The target, a DUF47 family protein from Thermoprotei: MNYSNEDPVEKFAEIARLVVHLEQAYDITDELSRSPDKYEDSLAKLSRLAVKVLKDIDDKIDELKESQEKSSESSNIESKLNKLKTAKTLMINFNERLETLFRYLRELENSDRNKRNKEIKRLAALMIAPDKSSLIVKEIMEG

The starting binder, a nanobody (VHH): DVQLQASGGGSVQAGGSLRLSCVASQNIANLYLMGWYRQVPGSQRERVALIAGLATEYAGSVEGRFTISRDNAKNSIYLQMNNLKPEDSAVYYCRASGINSYWGQGTQVTVSS

The site is a helical surface that mixes charged and hydrophobic side chains. The nanobody's CDR1 lies against target L54 and I92, its CDR2 against S47, R48, V51, K55 and F102, and its CDR3 against D58, D62 and K88. Numbering runs sequentially along each chain, with no antibody scheme. Mutations are always in the binder, and each round builds on the parent, the best design so far. Every structure and binding effect here is computed, not measured.

## Round 1: T56I + R95T

T56 in CDR2 has no steady contact, while R95 in CDR3 packs against target D58 and forms a salt bridge with D62. The mutations are predicted to compromise affinity severely, and no reliable pose emerges. Threonine cannot replace arginine's reach or charge, which is the likelier cause, though T56I is not tested alone.

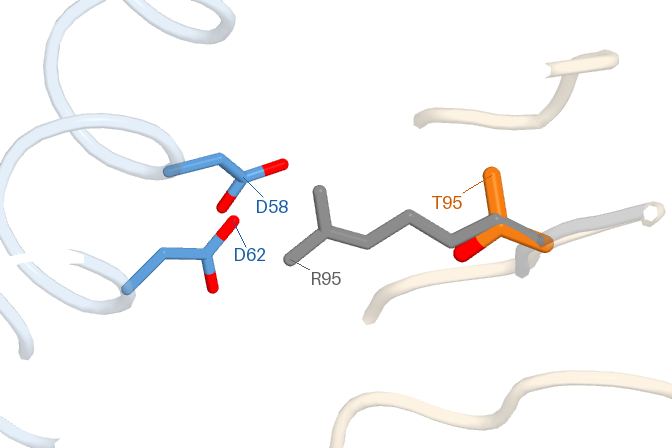
R95T near target D58 and D62, with the variant laid onto the parent's pose; old side chains are gray, new ones orange and target residues blue. Here and below, any dashes link polar atoms that lie close in one sampled model; some don't hold up in repeat predictions, and the text doesn't count them.

## Round 2: I99H + N100Q

In CDR3, I99 grazes target K88, T89 and I92, and N100 makes no lasting contact. Predicted binding is about equal to the parent's, so the parent stays. H99 hydrogen-bonds to target T89 and Q100 stays free. Gains elsewhere, including a salt bridge from binder R70 to target E99, may be offset by binder Y32 leaving target I92.

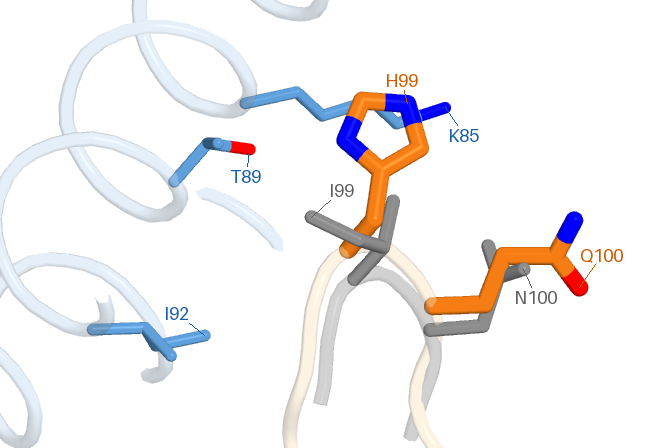
I99H + N100Q with target K85, T89 and I92.

## Round 3: E57G + S101A

E57 in CDR2 forms a salt bridge with target K55, and S101 in CDR3 only brushes D58 and K88. This variant is expected to associate far less readily than the parent, and it cannot be placed with confidence. Glycine removes a charge pair and may loosen the backbone, making it the more obvious suspect.

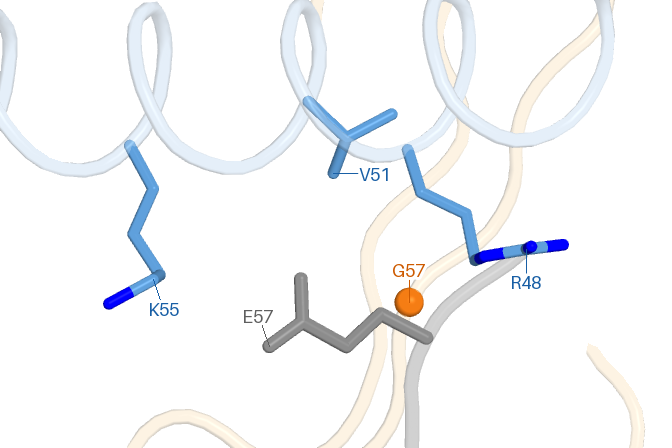
E57G with target R48, V51 and K55.

## Round 4: G98N + N100M

The backbone of G98 in CDR3 hydrogen-bonds to target K88, while N100 has no regular partner. From what the model says, the pair likely diminishes binding greatly. There is no dependable pose to inspect, but a side chain at 98 could disturb a loop shape that glycine adopts easily.

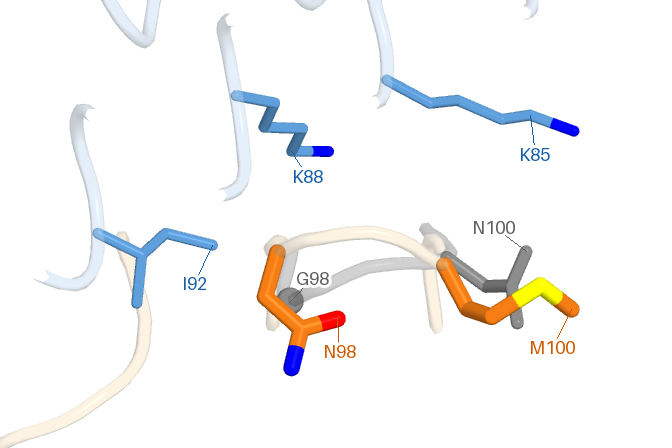
G98N + N100M with target K85, K88 and I92.

## Round 5: L33D + G98S + S101W

L33 in CDR1 packs against target L54, G98 makes its backbone bond to K88, and S101 sits at the fringe of D58 and K88. In silico, these mutations should lower affinity sharply, and the pose becomes uncertain. A carboxylate beside a leucine, the lost glycine and a bulky tryptophan could each be responsible.

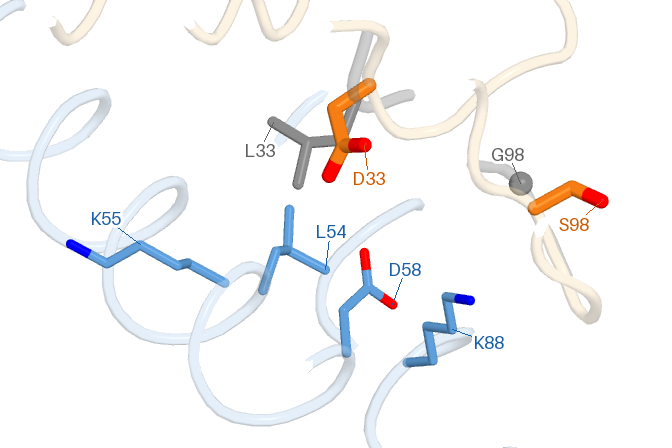
L33D + G98S near target L54, K55, D58 and K88, with the variant laid onto the parent's pose.

## Round 6: L50V + I99Y + S101Y

L50 in CDR2 rests on target V51 and K55, while I99 and S101 make only glancing contacts around K88. The mutations are predicted to weaken binding drastically, leaving no convincing pose. Valine may fall short of leucine's partners, or two tyrosines may crowd CDR3 against the helices.

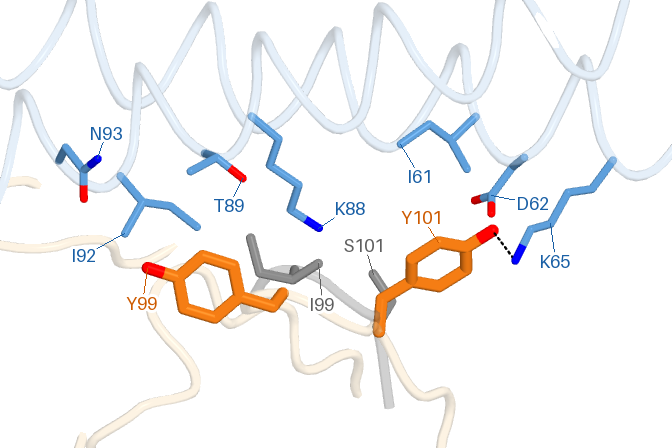
S101Y + I99Y with target I61, D62, K65, K88, T89, I92 and N93.

## Round 7: L33I + G98N

Again, L33 touches target L54 and G98 bonds to target K88. Modelled binding is worse than the parent's. Both contacts survive, so they do not explain the decline. Asparagine evidently can make the backbone bond, but perhaps at a cost in strain.

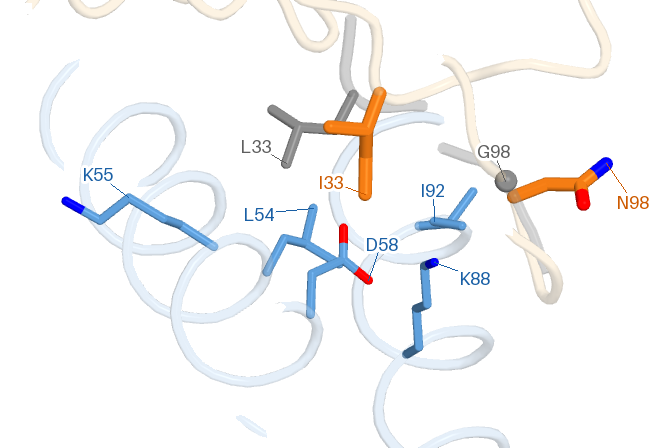
L33I + G98N with target L54, K55, D58, K88 and I92.

## Round 8: T56Q + N100G

Neither T56 nor N100 has a steady target contact. The variant is expected to bind less readily than the parent. Q56 remains free and G100 merely skims target K88, so the cause is unclear; a change in loop shape or flexibility is possible.

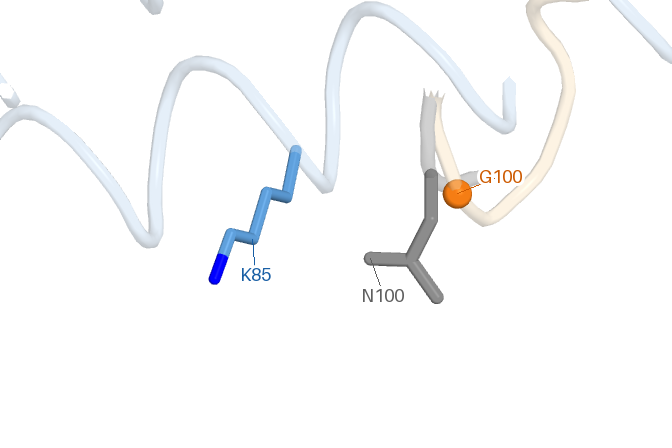
N100G with target K85.

## Round 9: A29S + G53S

A29 in CDR1 has no stable contact, and G53 in CDR2 just reaches target E99. According to the model, the pair likely enhances binding, and it becomes the parent. S29 stays free, but S53 now packs against E99, where a small polar side chain suits the acid. Binder L33 also gains target V51 and binder E57 packs on K55, while binder Y32 leaves I92. The contacts point to S53, without isolating it.

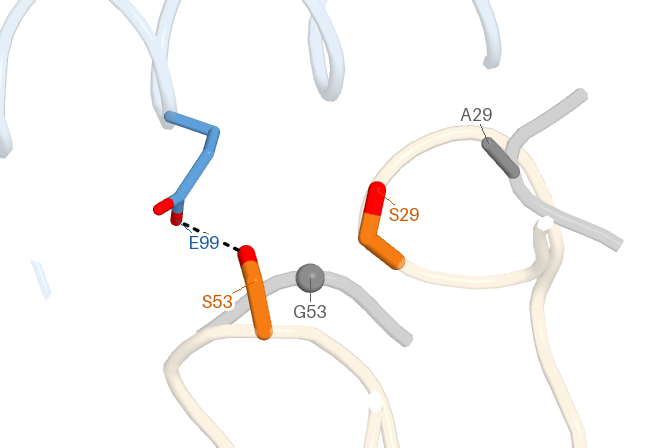
G53S + A29S with target E99.

## Round 10: L33I + L54E + G98E

Binder L33 packs on target V51 and L54, binder L54 nestles among target L43, S47, L98 and F102, and G98 bonds to K88. In silico, the mutations should reduce affinity greatly. The nanobody adopts a different pose: I33 meets target N95, E54 lies against K55 and near the like-charged D59, and E98 touches A44 and pairs with R48. Glutamate probably cannot occupy leucine's largely hydrophobic pocket, and the new salt bridge does not compensate.

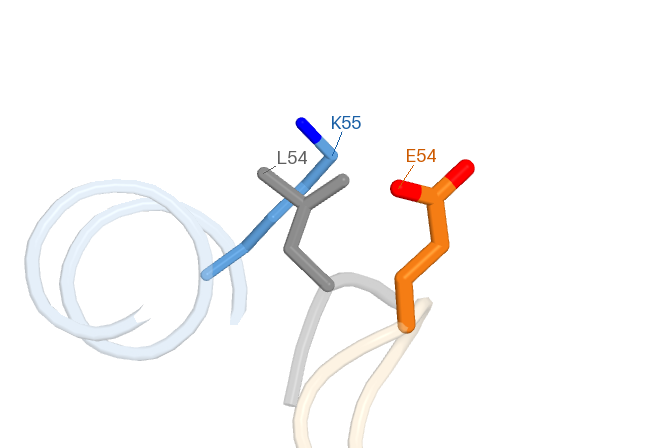
L54E with target K55, with the old binder laid onto the new pose.

## Round 11: Y32V + A55F

Y32 in CDR1 now lacks a steady contact, and A55 in CDR2 packs on target S47 and R48. The mutations are predicted to compromise affinity. V32 reaches target I92 and N95, F55 adds V51, and binder I99 gains I92. However, binder L33 loses target L54 and binder E57 stops packing on K55, so the ring may be wedging the surfaces apart.

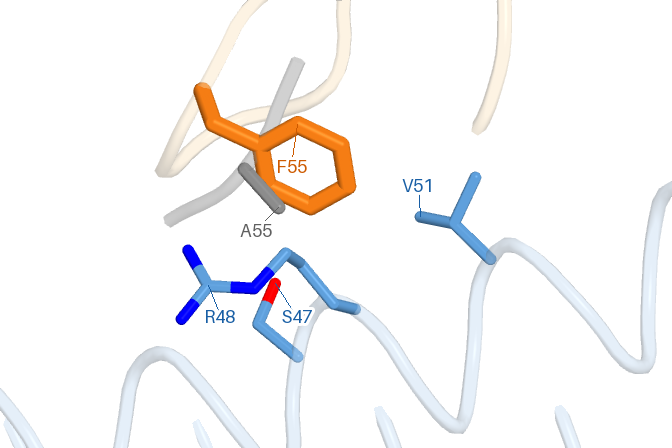
A55F with target S47, R48 and V51.

## Round 12: L31F + Y32V

L31 in CDR1 packs against target E96, while Y32 has no regular partner. Predicted binding is better than the parent's, and both mutations carry forward. F31 makes no steady contact, but V32 settles against target L54, I92 and N95. Binder L33 adds target K55, and S101 hydrogen-bonds to K88. Compact valine seems to fit where tyrosine does not, which shifts suspicion for round 11 onto A55F.

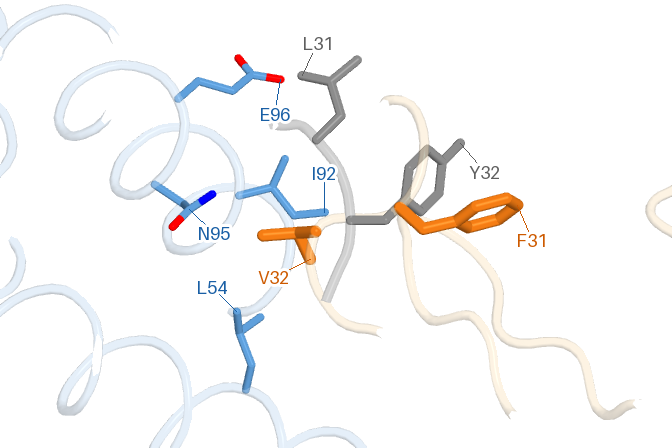
Y32V + L31F with target L54, I92, N95 and E96.

## Round 13: A55F + I99L

A55 still lies on target S47 and R48, and I99 lightly touches K88 and I92. This variant is expected to associate far less readily than the parent. F55 again adds target V51, L99 packs on I92, and binder S101 bonds to D58. Yet binder L33 again loses target L54, and S97 loses its bond to K88. The repeated pattern suggests phenylalanine is too large at 55.

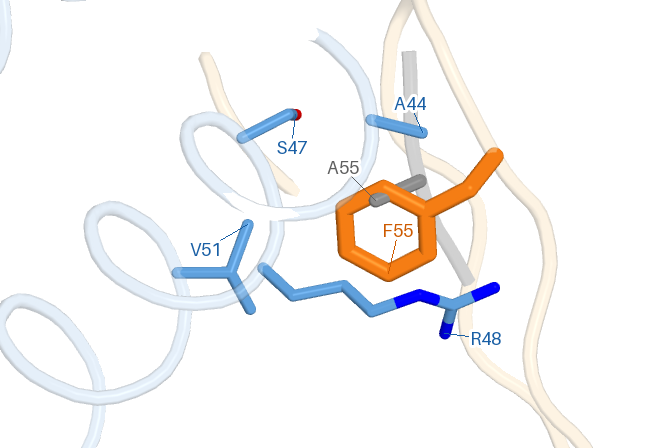
A55F with target A44, S47, R48 and V51.

## Round 14: N30S + L33G + I99L

N30 in CDR1 has no lasting contact, L33 packs on target V51, L54 and K55, and I99 grazes K88 and I92. The model suggests that the trio strengthens binding, and it becomes the parent. S30 stays free and G33 only brushes target V51, while L99 packs on I92 and makes a backbone bond to K88. Binder V32 trades target I92 for A50 and V51. Framework Y37 meets target K55, while framework R47 moves away from that like charge. Removing the side chain at 33 may let the nanobody reseat, though no mutation is isolated. I99L now looks an unlikely culprit for round 13.

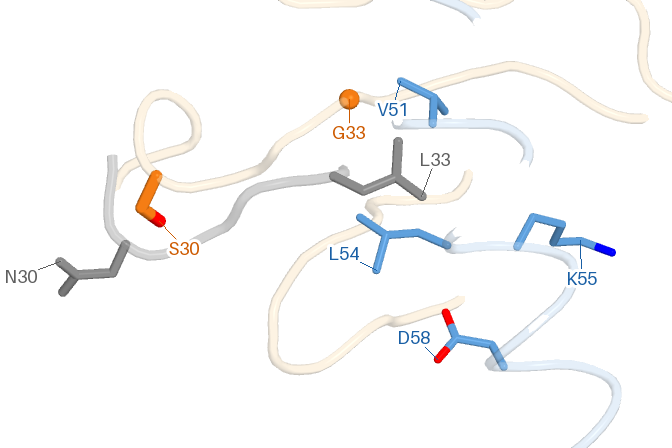
L33G + N30S with target V51, L54, K55 and D58.

## Round 15: A52S + L99A

A52 in CDR2 packs on target S47, and L99 contacts I92 and bonds to K88. In silico, these mutations should leave affinity about unchanged, so the parent stays. S52 adds a hydrogen bond to S47, while A99 keeps the backbone bond but loses I92. Binder E57 gains a salt bridge to target R48 as T56 loses its backbone bond there. The gains and losses plausibly cancel.

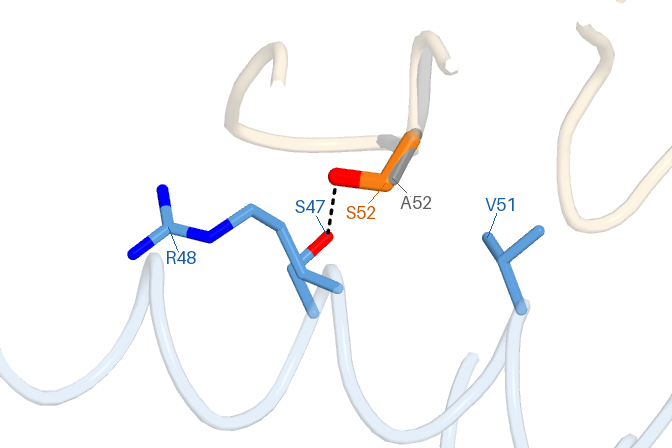
A52S with target S47, R48 and V51.

## Round 16: L54F + A55P + G98S

Binder L54 packs among target L43, S47, L98 and F102, with a backbone bond to S47. A55 touches target A44 and R48, and G98 bonds to K88. The mutations are predicted to compromise affinity heavily, and no trustworthy pose results. Phenylalanine may overfill the pocket, proline may distort CDR2, and serine may strain CDR3.

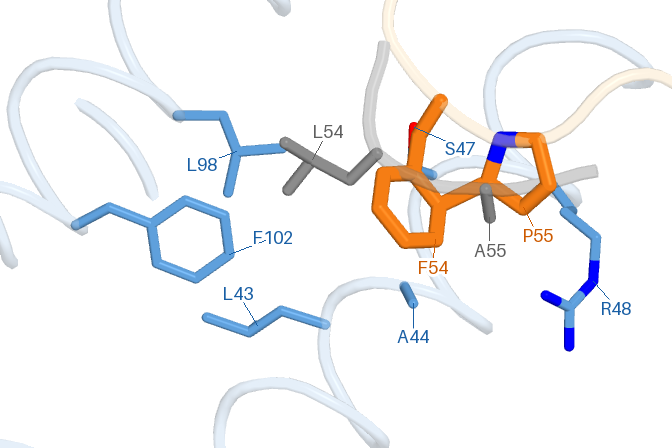
L54F + A55P with target L43, A44, S47, R48, L98 and F102.

## What the target wants

The best design comes from round 14, carries A29S + N30S + L31F + Y32V + L33G + G53S + I99L, and is predicted, with a confident pose, to bind far better than the start: DVQLQASGGGSVQAGGSLRLSCVASQNISSFVGMGWYRQVPGSQRERVALIASLATEYAGSVEGRFTISRDNAKNSIYLQMNNLKPEDSAVYYCRASGLNSYWGQGTQVTVSS

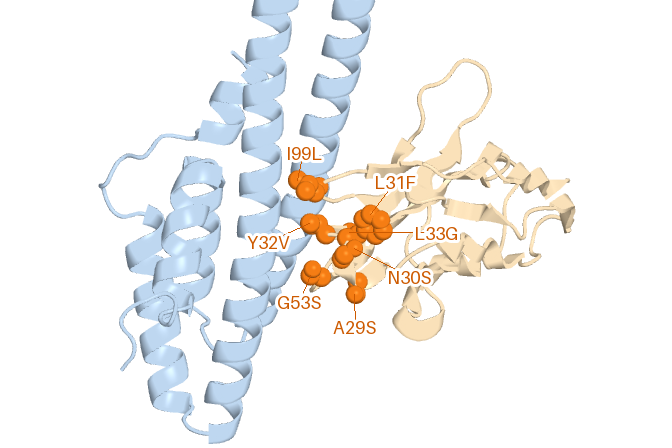
The final complex, with the target pale blue, the binder pale orange and side chains that differ from the start as orange spheres.

The predictions favor two aliphatic anchors: binder L54 against target L43, L98 and F102, and binder V32 against target A50, V51, L54 and N95. Around them they favor small residues: glycine at 33, alanine or serine at 52, alanine at 55, and serine at 53, which hydrogen-bonds to target N95 and E99. Backbone bonds tie CDR2 to target S47 and R48, and CDR3 to K88. Position 99 tolerates several side chains, with leucine adding contact to target I92.

The favored charges complement the target's, with binder E57 now pairing with target K52 and binder R95 with D58. Framework Y37 and W103 pack along target K55.

The predictions argue against removing those charges, placing acids at binder 33 or 54, putting large rings at 54, 55 or 101, and replacing G98, since every variant that does so fares worse. These mutations always come in combination, so each individual preference remains an inference.